# Questions and answers on a nanobody against the DUF551 domain-containing protein of Eikenella corrodens

Target, DUF551 domain-containing protein: MTPEGIERERRAFESWYSRAYLPAAAHGRTFSKYQAGTYRLQHVQDAWQAWQARAAQSEWISVEDRLPEYKNDREQFLIMCQWKREPKTYFYKTSRLLKMLDHIYFDSEPCGADVIYWQPLPAPPTTNPAA
Starting nanobody: QVQLVESGGGLAQAGGSLRLSCAASGRTSSISLMAWFRQPPGKEREFVAAGYVSDGSTYYADSVKGRFTISRDNAKNTVYLQMNSLKPEDTAVYYCAAFRPARRSGGNYVGYWGQGTQVTVSS

Backbone model:
Amino acid sequence: MTPEGIERERRAFESWYSRAYLPAAAHGRTFSKYQAGTYRLQHVQDAWQAWQARAAQSEWISVEDRLPEYKNDREQFLIMCQWKREPKTYFYKTSRLLKMLDHIYFDSEPCGADVIYWQPLPAPPTTNPAA
Amino acid sequence: QVQLVESGGGLAQAGGSLRLSCAASGRTSSISLMAWFRQPPGKEREFVAAGYVSDGSTYYADSVKGRFTISRDNAKNTVYLQMNSLKPEDTAVYYCAAFRPARRSGGNYVGYWGQGTQVTVSS
């Protein structure tokens, strides 16, 4: 991952963390770091490492490169969408593949955005019947 | 990337006509199909009409056959939708779409969409 990619992920993580833990984020020191870039607060550093490990397991695929195989109109994917009216603004959602004539494409909702990247959803958790 | 801009929407009376335009820009050389979709109030987006770039063949939803005509100006990368004999049920946001093969697609396509143009047909 490029340095620019790491910085983008760090900004997303800090935004998410602030929303999830609003009272802690109010101190302004929540995201303070050592010179090497490690967060000073251990629980913030642990959360960042978990965030990176999750992101490293998922690979965004450009829709310009390829789309998933069409199997049915129920299979879900995680998509990254770009707003047309605010092209530097992005959002994520789940979506399915649709077929029109012989053309297969993502169901982009709302229709004011383009799909730019996708990835498979993770498998659902398994149940433990011995419990 | 392909950018699409729709125009020509507005108010019409039942029985009237409107003509929609959609100009394509960006990486347009590999577009295989241009299409119109619409989203009526409170309903899912639905197919209206499509035109293939390669041979100019056209396809229409049953609800618009004989009333709507899709056409394309190859030199300007622009597609049109002529809408005649308009009905109140044609009221919707109309979206232009362009489809091009993905680089490694094996037959799959990337869809690009315009921002939409409102068409309102009053009785």
């Amino acid at each position: 991952m490029t340095p620019e990619g790491i910085e983008r992920e760090r900004r997303a993580f800090e935004s998410w963390y602030s929303r999830a833990y609003l009272p802690a984020a109010a101190h302004g020191r929540t995201f303070s770091k050592y010179q090497a870039g490690t967060y000073r607060l251990q629980h913030v550093q642990d959360a960042w490492q978990a965030w990176q490990a999750r992101a490293a397991q998922s690979e965004w695929i450009s829709v310009e490169d390829r789309l998933p195989e069409y199997k049915n109109d129920r299979e879900q994917f995680l998509i990254m969408c770009q707003w047309k009216r605010e092209p530097k603004t992005y959002f994520y959602k789940t979506s399915r593949l649709l077929k029109m004539l012989d053309h297969i494409y993502f169901d982009s909702e709302p229709c004011g955005a383009d799909v730019i990247y996708w990835q498979p959803l993770p498998a659902p958790p398994t149940t433990n019947p011995a419990a | 990337q392909v950018q699409l801009v729709e125009s020509g929407g507005g108010l019409a009376q039942a029985g009237g006509s409107l003509r929609l335009s959609c100009a394509a820009s960006g990486r347009t050389s590999s577009i295989s199909l241009m299409a119109w979709f619409r989203q009526p109030p409170g309903k899912e987006r639905e197919f209206v009409a499509a035109g293939y770039v390669s041979d100019g063949s056209t396809y229409y939803a049953d609800s618009v056959k004989g009333r709507f005509t899709i056409s394309r100006d190859n030199a300007k990368n622009t597609v049109y939708l002529q809408m005649n004999s308009l009905k109140p049920e044609d009221t919707a946001v109309y979206y232009c779409a362009a489809f091009r093969p993905a680089r490694r697609s094996g037959g799959n396509y990337v869809g690009y969409w315009g921002q939409g143009t409102q068409v309102t047909v009053s009785s």

Every structure and every verdict on binding here is computed, with the verdicts drawn from interface scores on predicted structures, and nothing has been measured.

## Across the three binding loops

Is A35G+Y52D+Y109F affinity-enhancing, affinity-reducing or affinity-neutral?

It is predicted to be affinity-reducing, so the starting sequence remains the working design. Numbering simply runs along each chain. A35G trims a methyl group in CDR1, Y52D trades an aromatic ring for a small negative charge in CDR2, and Y109F removes only a hydroxyl in CDR3. The model finds no trustworthy pose before or after, so there are no contacts to explain the drop or to say which swap matters.

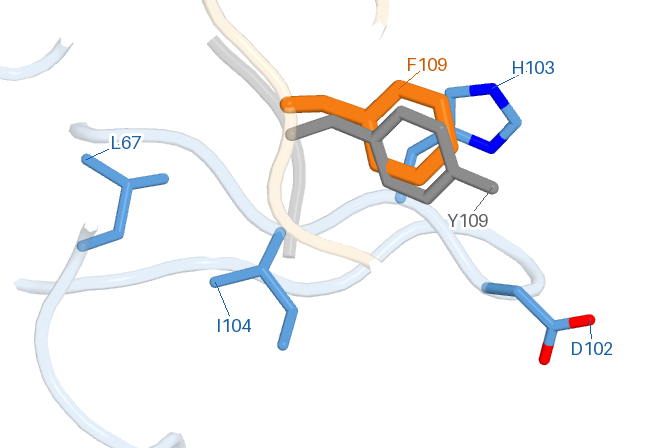
Close-up of Y109F, with the old side chain gray, the new one orange, and the target's L67, D102, H103 and I104 blue. The close-ups each come from a single predicted structure, whose polar contacts are dashed; the text goes by what most predictions agree on, which may be fewer bonds.

Does Y52W+Y112D bind better or worse than the working design?

Worse; predicted binding drops, and neither swap is kept. In CDR2, Y52W keeps an aromatic ring but makes it larger and takes away the tyrosine hydroxyl. Late in CDR3, Y112D replaces a ring with an acid. The placement on the target is still uncertain, so the cause stays open, and either swap could be the harmful one.

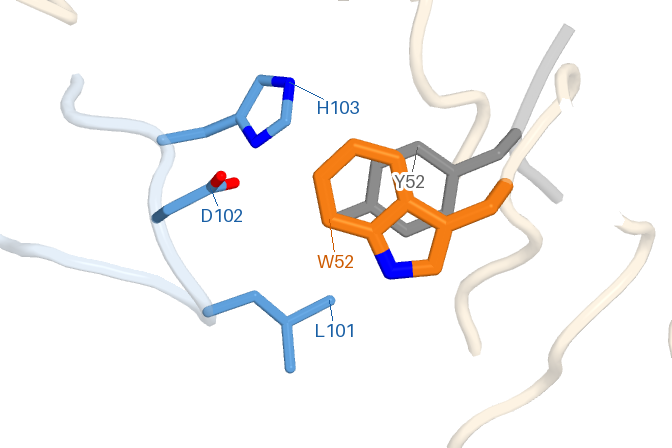
Close-up of Y52W, with the target's L101, D102 and H103.

How does the Y59D+F99I variant bind compared with the working design?

It is modelled as binding more weakly, and the working design stands. Y59D puts a negative charge where CDR2 had a tyrosine, while F99I, at the start of CDR3, swaps a flat aromatic ring for a smaller, branched greasy side chain. Both remove aromatic surface, which may be part of the reason, but without a reliable pose that is only a guess.

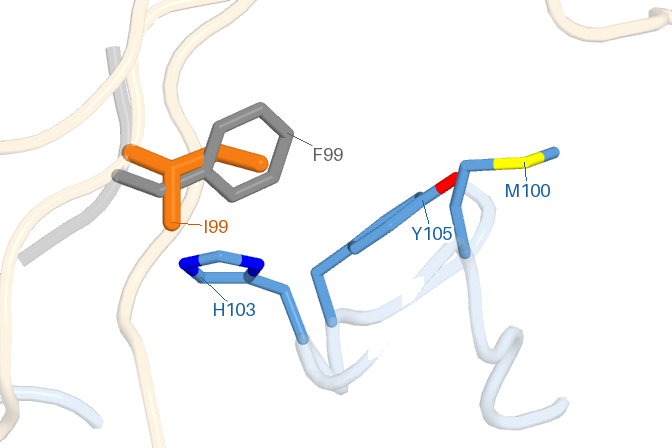
Close-up of F99I, with the target's M100, H103 and Y105.

Might Y52H+V110I be expected to bind the target more poorly?

No; predicted binding is about the same, and the working design is left unchanged. Y52H keeps a ring in CDR2 but makes it smaller and more polar. V110I adds a little greasy bulk in CDR3. Both are fairly mild changes, which fits a level result, though a gain from one could be hiding a loss from the other. The pose is too uncertain to tell.

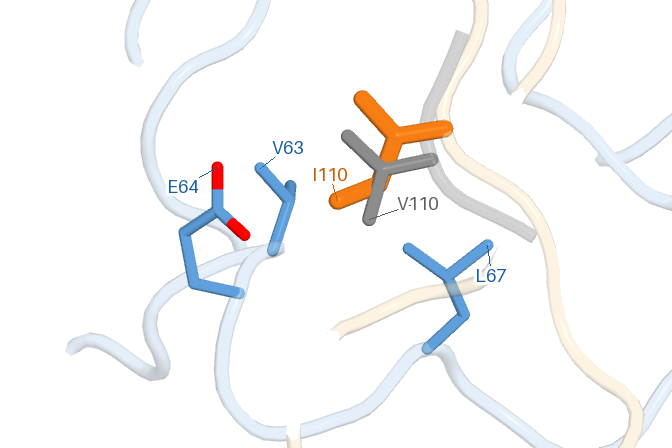
Close-up of V110I, with the target's V63, E64 and L67.

If Y52H is paired with G111D instead, is the result affinity-enhancing, affinity-reducing or affinity-neutral?

Affinity-reducing, by prediction, so neither swap is carried forward. Y52H has just appeared in a pair that held level, which draws suspicion to G111D, a new negative charge in CDR3 where there was no side chain at all. That is a comparison between pairs, not a clean test, and there is still no dependable pose to show what D111 would face.

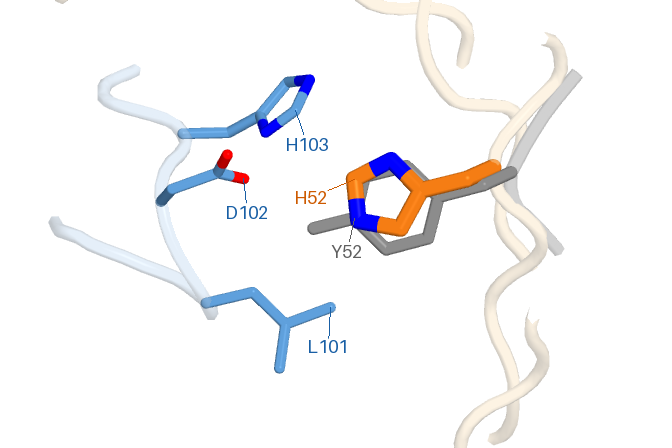
Close-up of Y52H, with the target's L101, D102 and H103.

## CDR2 alongside CDR3

Would V53S+A102P make the nanobody bind better or worse?

Better; predicted binding improves, and both swaps enter the working design. The model now settles on a confident pose. In CDR3, P102 rests against the target's E64, R66 and L67, and proline's larger ring may offer more surface there than alanine's methyl. In CDR2, S53 has no lasting contact with the target. The contacts therefore point towards A102P, but the swaps arrive together and the credit cannot be divided.

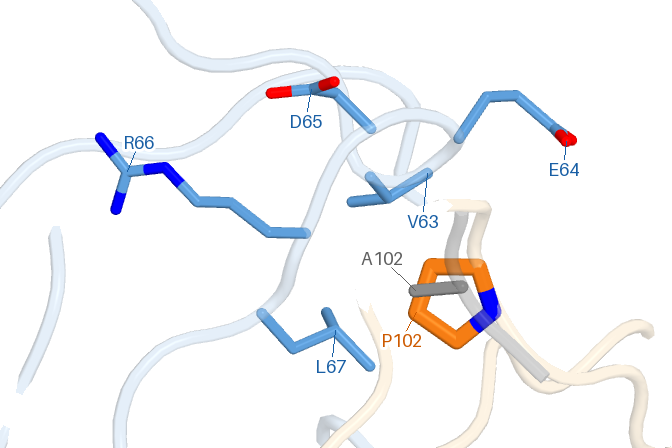
Close-up of A102P, with the target's V63, E64, D65, R66 and L67.

How does Y52R+G111L bind compared with this new working design?

More tightly, according to the prediction, and both swaps are kept. Y52 in CDR2 lies against the target's L101, D102 and H103 and hydrogen-bonds to D102; R52 forms a salt bridge with D102 instead. In CDR3, G111 only grazes D114, whereas L111 packs against Y105. Nearby, the binder's L33 shifts from M100 to L101, and its W113 from Y105 to C111. A positive charge facing an acid, and a greasy side chain facing an aromatic one, are both sensible matches, but the round does not separate them.

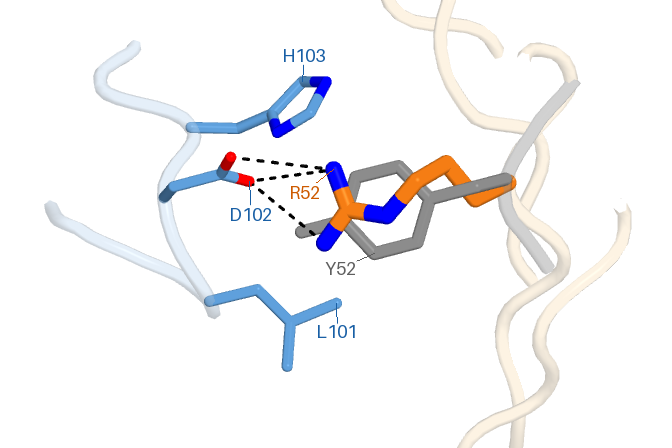
Close-up of Y52R, with the target's L101, D102 and H103.

## Along CDR3

Should R104G+S105G be expected to weaken binding?

Yes, poorer binding is predicted, and the working design keeps R104 and S105. R104 makes a salt bridge with the target's D65, although it also sits near the like-charged R66. G104 keeps the backbone hydrogen bond to D65 but has no side chain for the salt bridge, and the binder's R103 loses its packing on D65 too. S105 has no steady contact as serine or as glycine. The lost charge pairing may contribute to the drop in this setting.

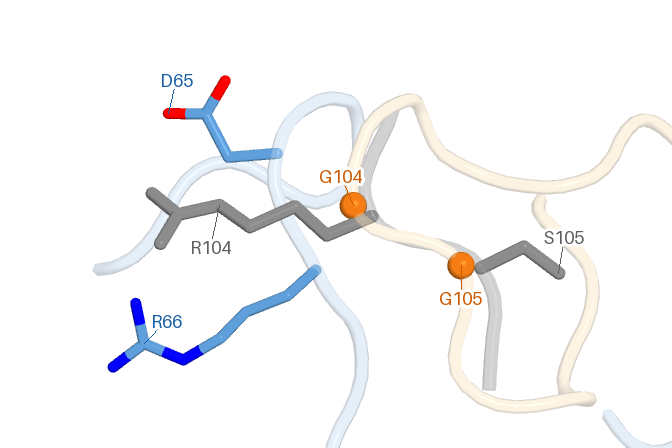
Close-up of R104G and S105G, with the target's D65 and R66.

Is N108G+V110I affinity-enhancing, affinity-reducing or affinity-neutral?

Predicted affinity-enhancing, so both swaps join the working design. On paper N108 gives up a good deal: it packs on the target's L67 and I104 and its side chain hydrogen-bonds to the backbone of P68, while G108 only skims L67 and I104. In return, the neighbouring G107 gains a backbone hydrogen bond with I104. I110 keeps V110's packing on V63 and extends it to E64, perhaps because it is slightly larger. V110I was level in its earlier pairing, so it cannot be given the credit alone.

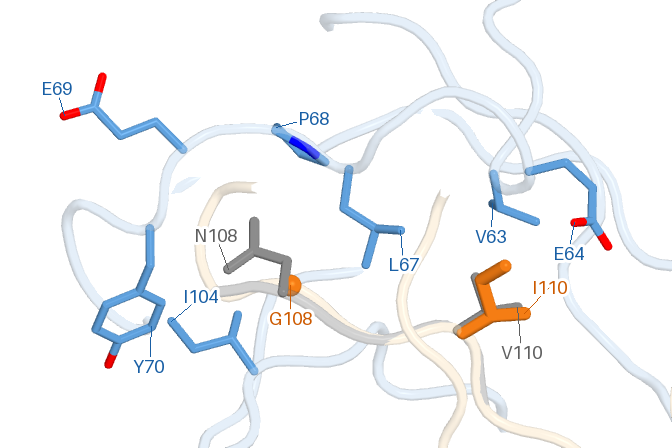
Close-up of N108G and V110I, with the target's V63, E64, L67, P68, E69, Y70 and I104.

Does A50L+G108V+L111E do better or worse?

Far worse; predicted binding falls sharply, and none of the three is kept. Beforehand, A50 in CDR2 lightly touches the target's L101, G108 skims L67 and I104, and L111 packs on Y105. Afterwards the model has no confident pose. Two swaps add bulk at lightly touching positions, and the third puts a charged side chain where a greasy one met an aromatic ring. Any of these could disturb the fit, and the round cannot rank them.

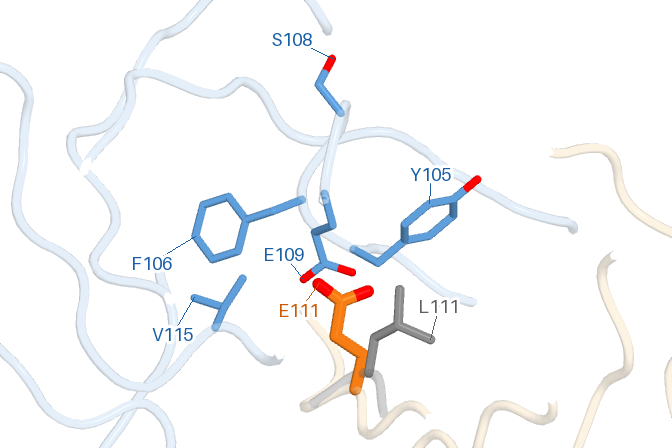
Close-up of L111E, with the target's Y105, F106, S108, E109 and V115.

How does F99L+Y112E compare in binding?

It is predicted to bind much more weakly, and the working design stays as it was. F99 packs on the target's M100, H103 and Y105; L99 keeps H103 and Y105 but leaves M100, which the binder's L33 and A35 now touch. Y112 gives up a hydrogen bond to E64. E112 finds a salt bridge with K84, yet lies close to the like-charged D114, a possible penalty. Elsewhere the binder loses R27's salt bridge with E64, R45's packing on C111 and P102's packing on R66.

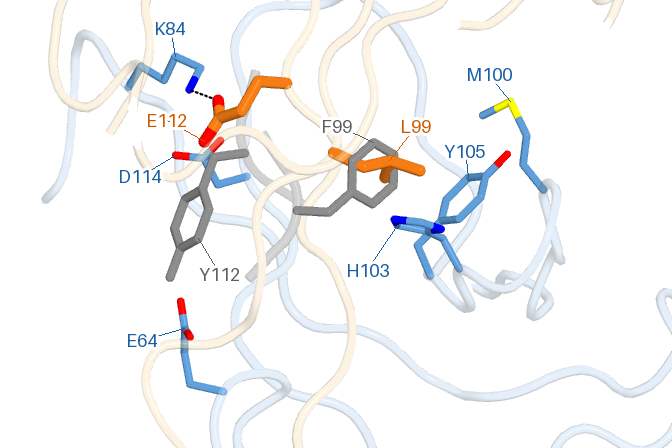
Close-up of F99L and Y112E, with the target's E64, K84, M100, H103, Y105 and D114.

Might R104S+L111Y be expected to bind more poorly?

Yes, and by a wide margin in the prediction, so neither swap is adopted. Y111 looks well occupied: it packs on the target's Y105 and F106 and hydrogen-bonds to S108 and to the backbone of F106 and S108. S104 keeps a backbone hydrogen bond with D65 but loses R104's salt bridge. The binder also loses R45's packing on C111 and the hydrogen bonds from Y112 to E64 and from W113 to S108. These losses may outweigh the new bonds, but the contacts do not fully account for so large a fall.

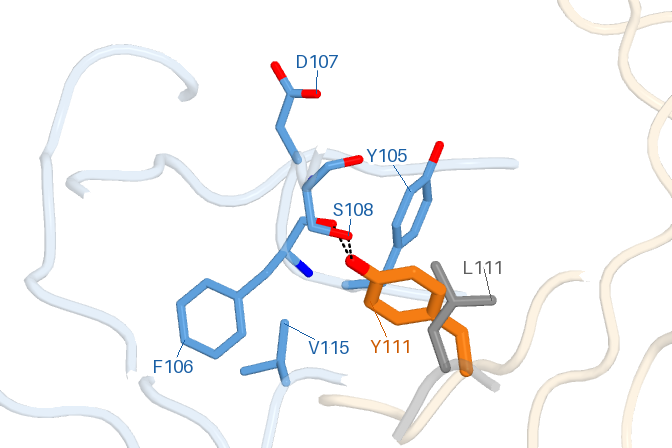
Close-up of L111Y, with the target's Y105, F106, D107, S108 and V115.

With P101R added to R104G+S105G, is the trio affinity-enhancing, affinity-reducing or affinity-neutral?

Affinity-enhancing, by prediction, and all three swaps enter the working design. The D65 salt bridge is lost again, so that loss is not decisive by itself. G104 now shares a backbone hydrogen bond with the target's E64, R103's backbone gains another bond to E64, and G105 brushes D65. The binder's R45 and Y95 move their packing from C111 to P110, while P102 leaves R66. R101 has no steady contact with the target, so its part is unclear. The working design has also changed since the glycine pair was first tried, so P101R cannot be named as the cause.

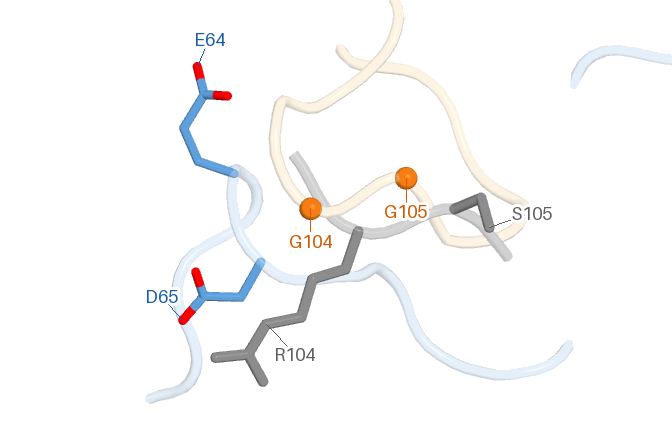
Close-up of R104G and S105G, the old binder laid onto the new pose, with the target's E64 and D65.

Does G108A+Y112K bind better or worse than the working design?

Far worse in the prediction, so G108 and Y112 stay. This is puzzling from the contacts alone. A108 packs more firmly on the target's L67 and I104, and K112 keeps the packing on D114 while adding a salt bridge with it. Yet the binder's R45 loses its hydrogen bond to the backbone of S108, and R45 and Y95 slide from P110 back to C111. That shift may signal a poorer overall fit, but it does not explain the size of the drop.

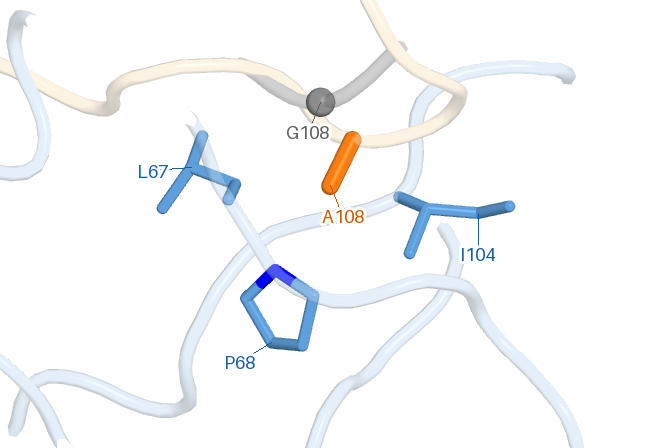
Close-up of G108A, with the target's L67, P68 and I104.

## CDR3 with its neighbours

How does Y59S+F99L bind compared with the working design?

Much as the working design does, the model suggests, so nothing is changed. In CDR2, S59 still packs on the target's L101. L99 keeps H103 and Y105 and again leaves M100, where the binder's L33 and A35 step in, and R45 adds a salt bridge with D107. These gains may offset the smaller side chains. F99L is evidently tolerated in this pairing, so it need not be the main fault in its earlier one.

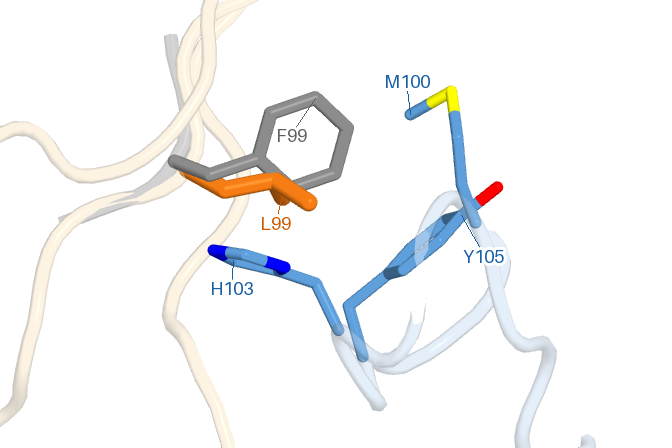
Close-up of F99L, with the target's M100, H103 and Y105.

Would P102I+Y109L be expected to bind more poorly?

Yes, poorer binding is predicted, and neither swap is kept. Directly, little is lost: I102 stays on the target's E64 and adds R66, while L109 still packs on H103 and keeps its backbone hydrogen bond with I104. The losses lie elsewhere in the binder, in S32's hydrogen bond to H103, L33's packing on H103 and R52's salt bridge with D102. Losing that charge pair may well hurt, though why these swaps disturb it is not clear.

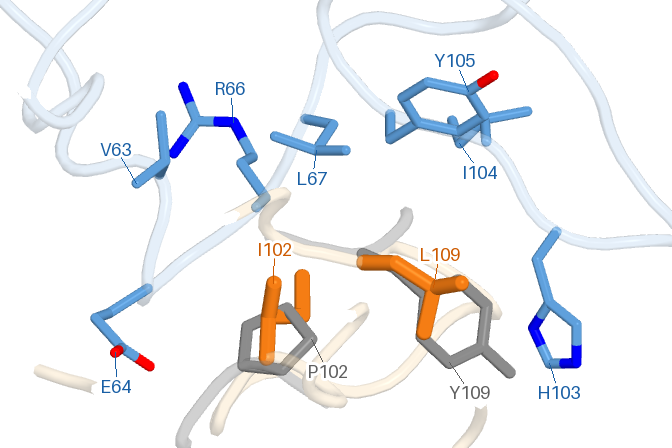
Close-up of P102I and Y109L, with the target's V63, E64, R66, L67, H103, I104 and Y105.

## The whole complex

Which design finishes best?

The one that took in P101R+R104G+S105G, on top of V53S+A102P, Y52R+G111L and N108G+V110I. It is predicted to bind far better than the starting nanobody, in a confident pose.

Final nanobody: QVQLVESGGGLAQAGGSLRLSCAASGRTSSISLMAWFRQPPGKEREFVAAGRSSDGSTYYADSVKGRFTISRDNAKNTVYLQMNSLKPEDTAVYYCAAFRRPRGGGGGYILYWGQGTQVTVSS

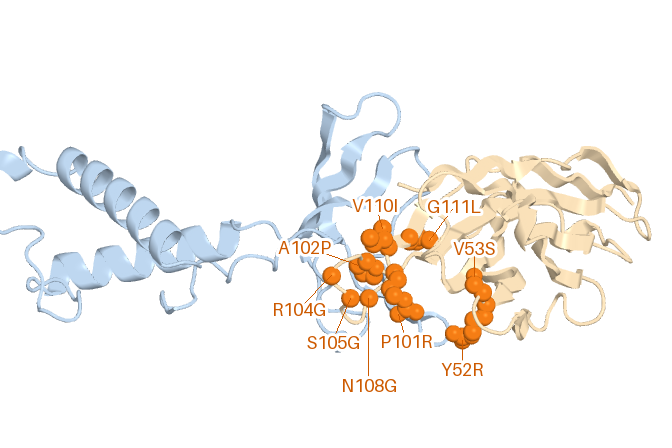
The whole final complex, target pale blue and binder pale orange, with the side chains that differ from the start as orange spheres.

## What this target wants from a binder

Which positions carry the interface, and what does each need?

The predictions favor positive charge facing the target's acids: R52 on D102, R100 on E64, and R45 on E109. At position 52, arginine is the only replacement that came with a gain. They also favor greasy and aromatic side chains over M100, L101, H103 and Y105, supplied by L33, F37, F47, Y59, F99 and L111. Leucine at 99 and serine at 59 held level together, so those rings are useful but not proven essential.

In CDR3, the backbones of R103 and G104 meet E64, and Y109's meets I104. P102 and I110 add packing around E64, with I110 also reaching V63. Glycine at 104 came with both a loss and a gain, so its value depends on its surroundings.

What is best avoided?

Acids at 52, 59, 111 and 112 all came with predicted losses, as did side chains larger than glycine at 108 once the glycine was in place. Y112 is best left alone, since aspartate, glutamate and lysine all accompanied drops, and L111 fared better than glutamate or tyrosine. All these swaps were made in company, so each is a strong hint, not a settled rule.